Scientist: What surface does this 70-residue minibinder cover on its target, a putative nuclease from Synechococcales?

The target sequence, possibly a single domain, is: MKEPVRLVSVGDGDTIRVIDKVGKKITIRLACIDAPETSQRRSGDWSTKTLQELISNQKLFIKTQAKDRYGRTVAEVYVNSKNINLQLVRIGAAYAYRKYLNQCDQSAYIYAEDKARQLNLGIWGIYMPNEKPWEHRQLRRK

The starting binder is: LAEELNALYIRFVLNGPTEEDLEIFARAKQELRRRAAAGDDDDDGDDLEEIEALLEQFERLLEARARERQ

Backbone model:
């Protein structure tokens, strides 16, 4: 059920733009994770760079879950049979987004996050933002 | 240097370190010591605090990997 796509650009740590097999440009929101936003400066910049390094010059495949209210394709992204969404959590570049884990392997995502936190990786250490990305978005609404 | 360390970190997490990766890590530690000893912090492309933190993360990964492979 994985479909090939070609990378056009990386938006931030959980958003990429690709061309699908029929040549259509689509925006992928990486399923089941939430990365620091670019407005969360050091944390967001690092998360974005890390995603770029994982997927640049790679053959990408996606496993689509849904479309969101913004028209983005919600999907897990794969390189060499490895789930990039999950790897971002393992590296400490993104949070397991517990509110939206229902179509992912919940135990794998939670375990990866617990391991990254235990080791103080990325957003659990030197790239820890002042608030979680979902909290940051709520604050900006005010 | 920070870009090289981030790529090394990613490769380590995904695949485990190669011999070349360990050599890069050793050189980065040496370079950090050199810059700290010289008081050199004028490199706009590199943040010494970020480099030190990336090295610390790499060391934590090595330690964790060693415990898992016992």
């Amino acid at each position: 059920m994985k479909e090939p796509v070609r990378l056009v650009s990386v938006g931030d740590g959980d958003t990429i733009r690709v061309i699908d097999k029929v040549g259509k440009k689509i925006t992928i929101r990486l399923a089941c994770i939430d990365a620091p936003e670019t407005s969360q400066r050091r944390s967001g910049d690092w998360s974005t760079k890390t995603l770029q390094e994982l997927i640049s010059n790679q053959k990408l495949f996606i496993k689509t879950q849904a479309k969101d209210r913004y028209g983005r394709t919600v999907a897990e992204v794969y390189v060499n049979s490895k789930n990039i969404n999950l790897q971002l959590v393992r590296i400490g570049a993104a949070y397991a987004y517990r509110k939206y884990l229902n179509q992912c392997d919940q135990s794998a995502y939670i375990y990866a996050e617990d391991k990254a936190r235990q080791l103080n990786l990325g957003i659990w250490g030197i790239y820890m933002p002042n608030e979680k990305p979902w909290e940051h978005r709520q604050l900006r609404r005010k | 240097l920070a870009e090289e360390l981030n790529a090394l970190y990613i490769r380590f997490v995904l695949n485990g370190p190669t011999e070349e990766d360990l050599e890069i890590f050793a050189r980065a530690k040496q370079e950090l010591r050199r810059r700290a000893a010289a008081g050199d912090d004028d490199d706009d492309g590199d943040d010494l605090e970020e480099i030190e933190a990336l090295l610390e993360q790499f060391e934590r990964l090595l330690e964790a990997r060693a415990r898992e492979r016992q």

Colleague: The site spans helices and loops. The target offers hydrophobic side chains such as W46, I91, L119, L121, I126 and Y127, alongside the acidic E53 and the basic R42, K49, K82, R90 and K115. Every structure and outcome here comes from computer prediction, not measurement.

Scientist: After I10M/L54V, does binding to the target go down?

Colleague: Yes, it is predicted to go down. The mutations put a flexible methionine in the binder's first helix and a smaller valine in its third. Neither this variant nor the starting binder is placed reliably on the target, so contacts cannot explain the difference. The start remains our template, the best design so far, on which each new variant is built.

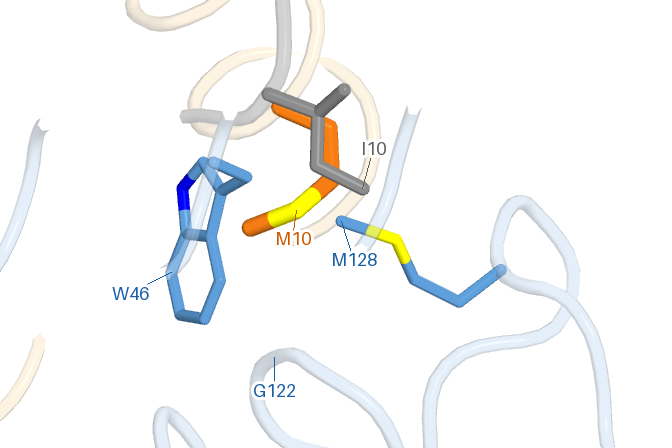
I10M near target W46, G122 and M128, with the old binder laid onto the new pose, the old side chain gray, the new one orange and target residues blue. The close-ups each come from a single predicted structure, whose polar contacts are dashed; a bond that most other predictions lack is treated as absent in the text.

Scientist: Could E3D/L14Y/Q57Y weaken the interaction?

Colleague: Yes, the prediction is that it does. An acid in helix 1 gets shorter, and helices 1 and 3 each gain a bulky tyrosine. The binder still has no convincing position, leaving the cause open, and the template stands.

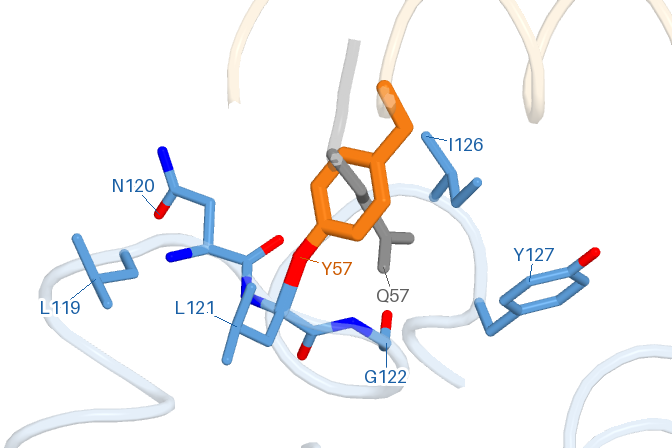
Q57Y with target L119, N120, L121, G122, I126 and Y127.

Scientist: Tell me whether N6A/L61V/E68M binds better or worse than the template.

Colleague: Worse, as modelled. Helix 1 gives up an amide, while helix 3 loses some bulk at one position and a charge at another. There are no dependable contacts to compare, and none of these mutations is kept.

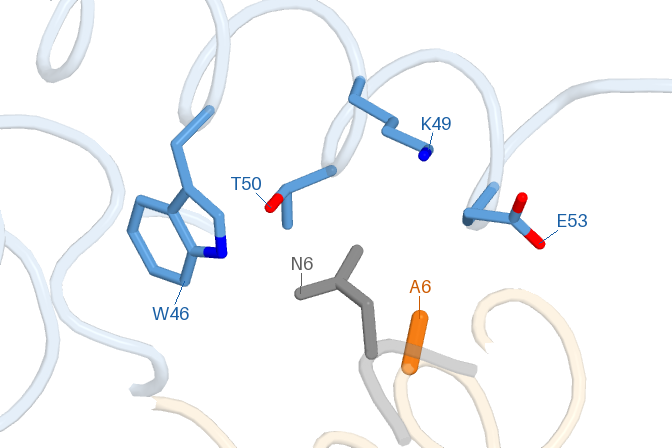
N6A beside target W46, K49, T50 and E53.

Scientist: Which direction does binding move with A2R/L14V/L54M?

Colleague: Upward in the prediction, and the binder now takes a definite position. Its V14, in helix 1, rests against target K82. Its M54, in helix 3, just grazes target I126 and Y127, and its R2 makes no lasting contact. The compact valine may fit beside the lysine better than leucine does, but the three mutations cannot be separated. This becomes the template.

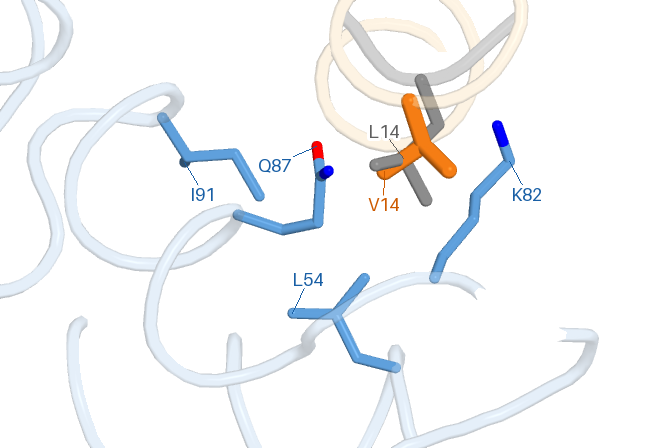
L14V among target L54, K82, Q87 and I91.

Scientist: Weaker or stronger with A7G/I10L/V14I?

Colleague: Weaker, by the computation, so the template stays. There, binder I10 nestles among target T50, E53, L54 and I91, binder V14 meets target K82, and binder A7 brushes target E53. The variant's placement becomes uncertain. Glycine may loosen helix 1, or the reshaped hydrophobic side chains may fit less well.

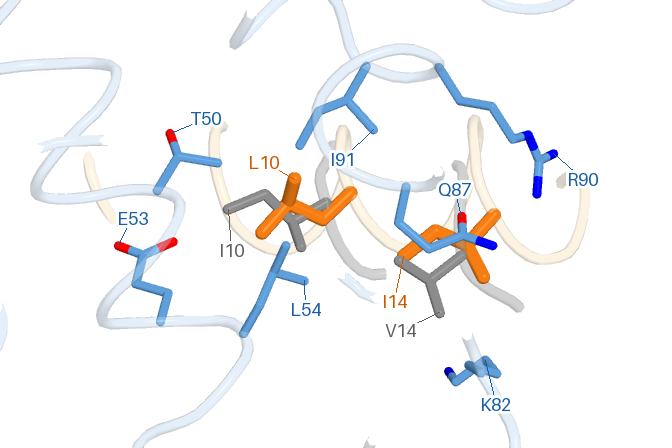
I10L and V14I with target T50, E53, L54, K82 and I91.

Scientist: Is E3R/I10S/Q57S likely to make the binder stickier?

Colleague: No, it is predicted to be far less sticky and is dropped. In the template, binder E3 forms a salt bridge with target K49, and binder Q57 lies against target L121 while hydrogen bonding to the G122 backbone. The variant has no reliable placement. Reversing that charge, shortening the glutamine and replacing the well-packed binder I10 with a small polar residue could all contribute.

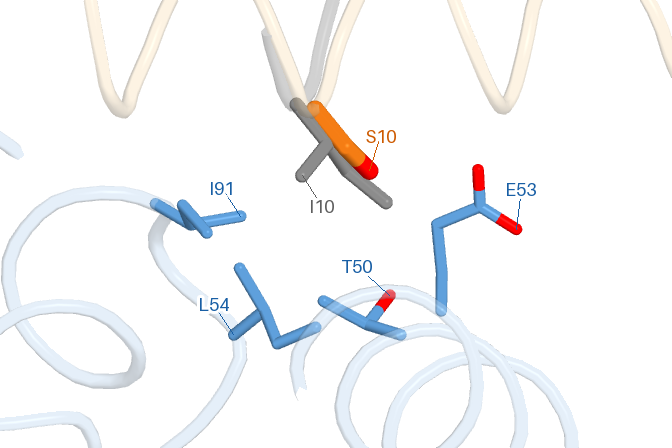
I10S near target T50, E53, L54 and I91, with the variant laid onto the earlier pose.

Scientist: Does binding fall after Y9F/I10M/E68Q?

Colleague: Yes, predicted binding falls steeply, and the template is unchanged. Binder Y9 sits against target W46 and I91 and hydrogen bonds to the I91 backbone, while binder E68 only skims target K115. The variant lacks the tyrosine hydroxyl, the branched shape of I10 and a negative charge. With its position now uncertain, no single mutation can be blamed.

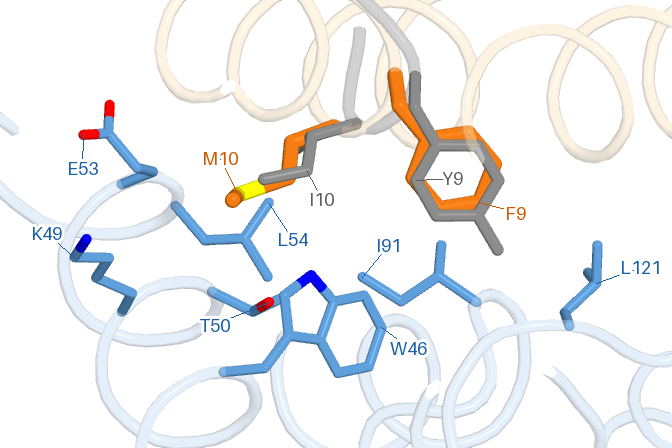
I10M and Y9F with target W46, T50, E53, I91 and L121.

Scientist: Could V13F/N15G/E68G weaken the interaction?

Colleague: Unlikely; it is expected to stay similar. Like the valine, binder F13 lies against target R90 and I91, though its backbone hydrogen bond moves from target R90 to Q87. The glycines give up faint contacts with target K82 and K115, and binder V14 leaves K82, but binder M54 and Q57 settle against target I126. Gains and losses may cancel, and the template stays.

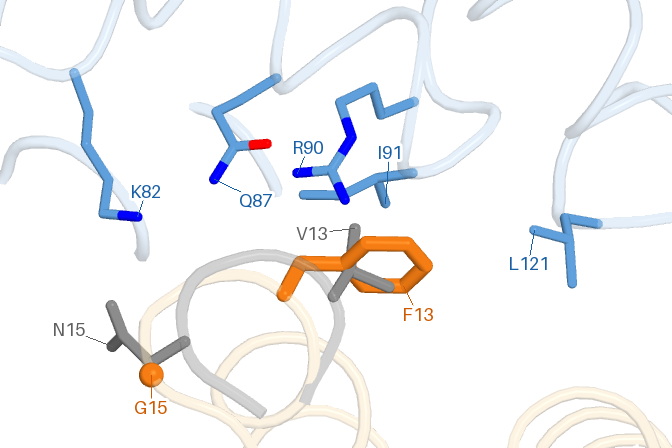
V13F and N15G near target K82, Q87, R90 and I91.

Scientist: Does A7R/E50R/A53G leave binding better or worse?

Colleague: Worse, according to the prediction, so it is set aside. In the template's helix 3, E50 forms a salt bridge with target R42 and both touches and hydrogen bonds to target Y127, while binder A53 rests on target I126. An arginine facing R42 could be repelled, but the variant's placement is too doubtful to confirm that.

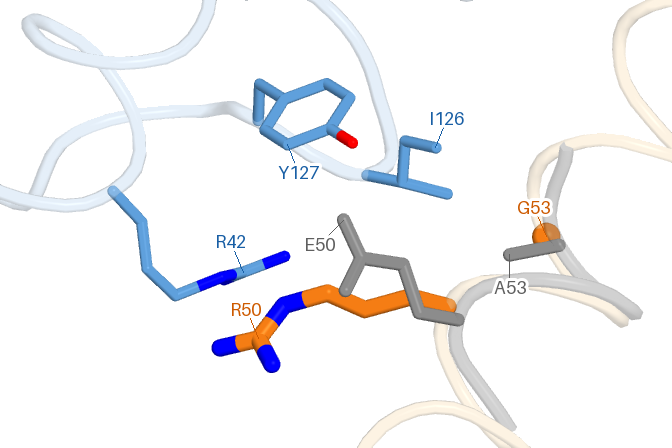
E50R and A53G with target R42, I126 and Y127.

Scientist: Which way does binding move with E3D/Y9F/N15D/A64D?

Colleague: Upward, as computed, and all four mutations enter the template. Binder D15 forms a salt bridge with target K82, and binder D64 forms one with target K115 while keeping alanine's contact with L119. The shorter binder D3 loses the bridge to target K49. Binder F9 gives up tyrosine's hydrogen bond and now lies against target I91 and L121, and binder Q57 gains contact with target I126.

Pairing acids with the target's lysines plausibly outweighs the losses. Y9F also appears in an earlier, much poorer variant, which suggests that its companions matter there.

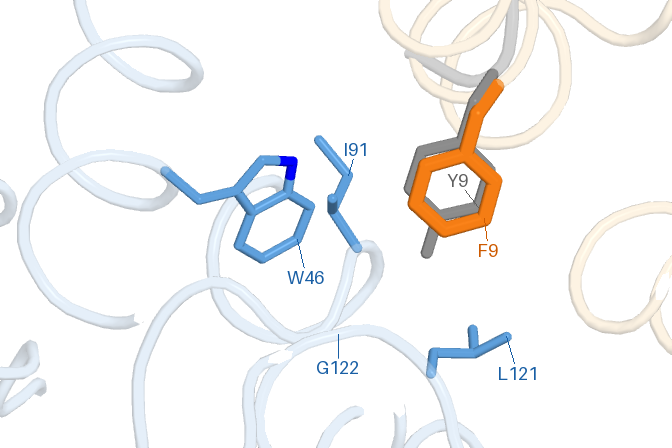
Y9F beside target W46, I91, L121 and G122.

Scientist: Weaker or stronger with A7S/D46A?

Colleague: Stronger in the model, and both are carried forward. Where alanine hardly reaches target E53, the hydroxyl of binder S7 hydrogen bonds to it. Binder position 46 is in a loop, with no persistent target contact either way. The new bond is the likelier explanation, although it is not tested alone.

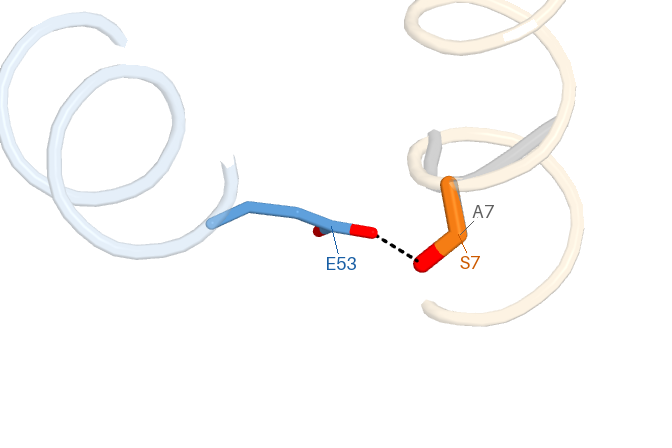
A7S with target E53.

Scientist: Is S7N/D15A/E50Y/Q57V likely to be stickier?

Colleague: No, it is expected to be much less sticky, and the template holds. All four original residues make polar contacts: binder S7 with target E53, binder D15 with target K82, binder E50 with target Y127, and binder Q57 with the target's G122 backbone. Disturbing them together, across both helices, may be why the variant finds no clear position.

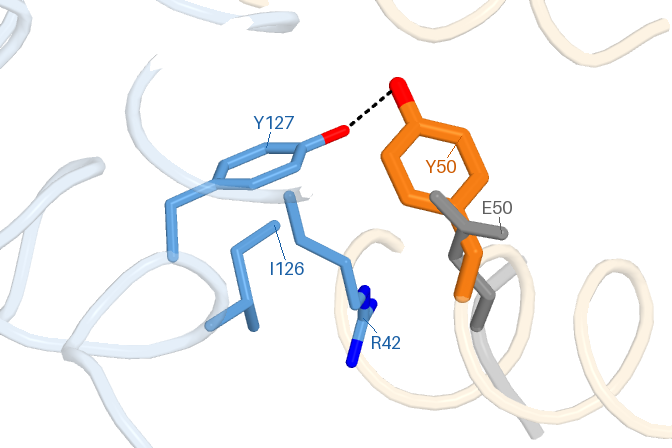
E50Y near target R42, I126 and Y127.

Scientist: After A28L/A53G/R65W, does binding go down?

Colleague: No, it is predicted to go up instead, making this the template. Binder R65 sits close to target R90, so replacing it may relieve repulsion, even though the tryptophan makes no stable contact. Binder G53 touches target I126 less than alanine does, while binder E50 gains packing against target Y127. Binder L28, in helix 2, stays off the interface. Each mutation's share is unknown.

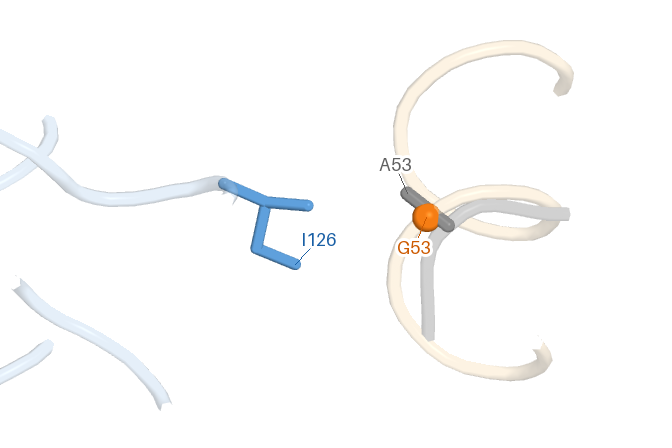
A53G with target I126.

Scientist: Could D42E/D43Y/F58S weaken the interaction?

Colleague: Unlikely; the prediction has it strengthening, and the template takes all three. Binder positions 42 and 43, in the loop, and 58, in helix 3, have no consistent target contact before or after. Binder D15 even loses its salt bridge with target K82. The contacts do not explain this gain.

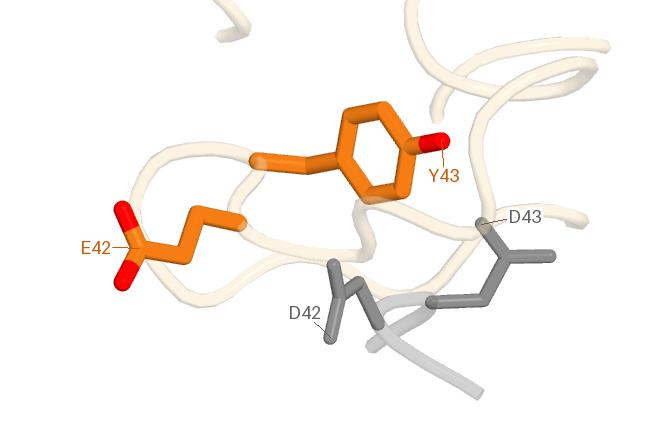
D42E and D43Y, with the old binder laid onto the new pose and no target residue close enough to draw.

Scientist: Tell me whether E4Q/E20A/E23A binds better or worse.

Colleague: Neither; computed binding looks about equal, so the template stays. These acids in helices 1 and 2 do not engage the target, nor do their replacements. Binder D3 gains a salt bridge with target K49 and binder E50 meets target R42, without evident benefit.

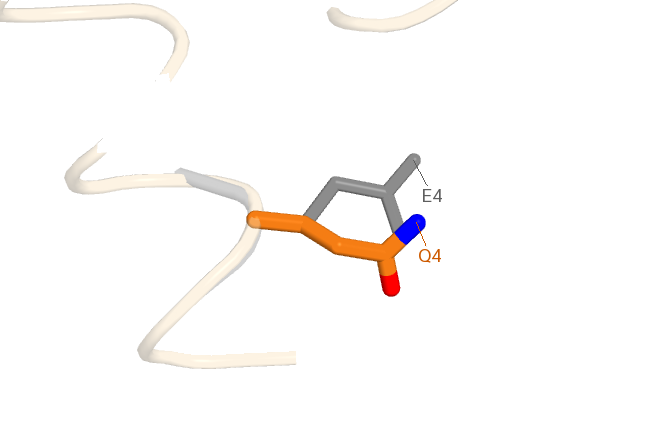
E4Q, with no target residue near enough to draw.

Scientist: Which direction does binding take with F9R/I10N?

Colleague: Sharply downward, as predicted, and the variant is discarded. Binder F9 lies against target W46, I91 and L121, and binder I10 against target T50, E53 and I91. With arginine and asparagine there, the binder has no trustworthy placement. Burying charged and polar groups against this largely hydrophobic patch is probably costly.

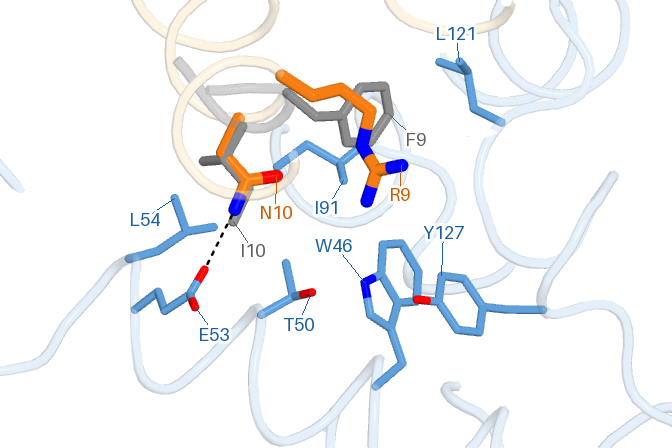
I10N and F9R with target W46, T50, E53, I91 and L121.

Scientist: Weaker or stronger with I10L/V13I/R60Q/E68D?

Colleague: Far weaker in the model, so none is kept. Binder L10 and I13 retain their predecessors' partners, and the visible losses are in helix 3. Binder R60 hydrogen bonds to the target backbone at L119 and N120, whereas glutamine scarcely reaches L119. Shortening binder E68 breaks its salt bridge with target K115. Reach seems to matter, although a subtler misfit in helix 1 remains possible.

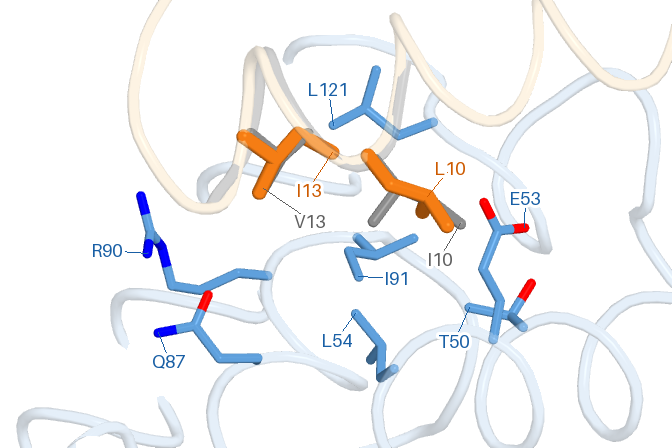
I10L and V13I near target T50, E53, R90 and I91.

Scientist: Is R2A/F9T/D64E likely to make the binder stickier?

Colleague: No, it is predicted to be far less sticky, and the template stands. Binder T9 loses the ring's contacts with target W46, I91 and L121. The rest looks harmless: binder A2 removes a positive charge near target K49, and binder E64 still meets target K115 and L119. Binder D3, D15 and L61 even gain contacts with target K49, K82 and L121, respectively. That points to the missing ring, without isolating it.

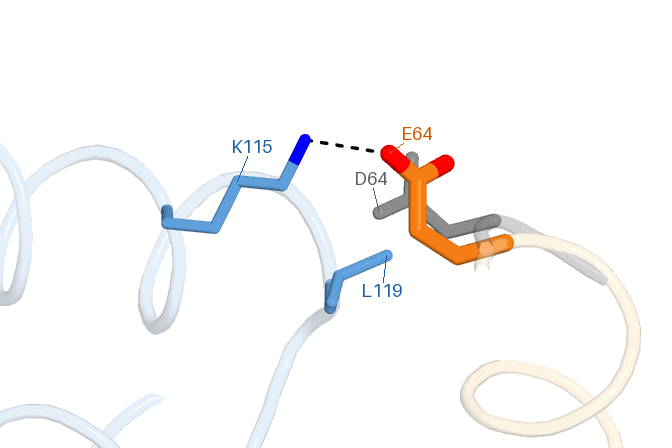
D64E with target K115 and L119.

Scientist: Which design is best overall?

Colleague: The template reached with D42E/D43Y/F58S, which also carries A2R/L14V/L54M, E3D/Y9F/N15D/A64D, A7S/D46A and A28L/A53G/R65W. It is predicted to bind far better than the start, with a confidently modelled interface.

Its sequence is: LRDELNSLFIRFVVDGPTEEDLEIFARLKQELRRRAAAGDDEYDGADLEEIEGMLEQSERLLEDWARERQ

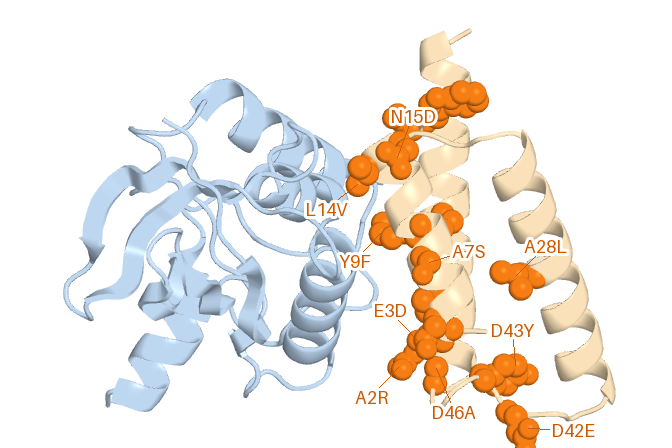
The whole final complex, with the target pale blue, the binder pale orange and side chains that differ from the start as orange spheres.

Scientist: What does this target want from a binder?

Colleague: The predictions favor a hydrophobic center on binder helix 1: an aromatic ring at 9 against target W46, I91 and L121, isoleucine at 10 beside it, and valines at 13 and 14 against target R90 and K82, respectively. Phenylalanine also appears tolerated at 13. Small polar residues border this center, with binder N6 hydrogen bonding to target W46 and binder S7 to target E53.

On helix 3 they favor polar side chains with enough reach: binder E50 for target Y127, binder Q57 for the target's G122 backbone, and binder R60 for the target backbone at L119 and N120. Acids at binder 64 and 68 pair with target K115.

They disfavor variants that make binder 9 or 10 polar, shorten 57 or 60, or put positive charge near the target's basic residues, although the best design tolerates R2 near target K49. Every variant replacing binder I10 fares worse, even with leucine or methionine. Because the mutations all come in groups, each of these preferences remains an inference.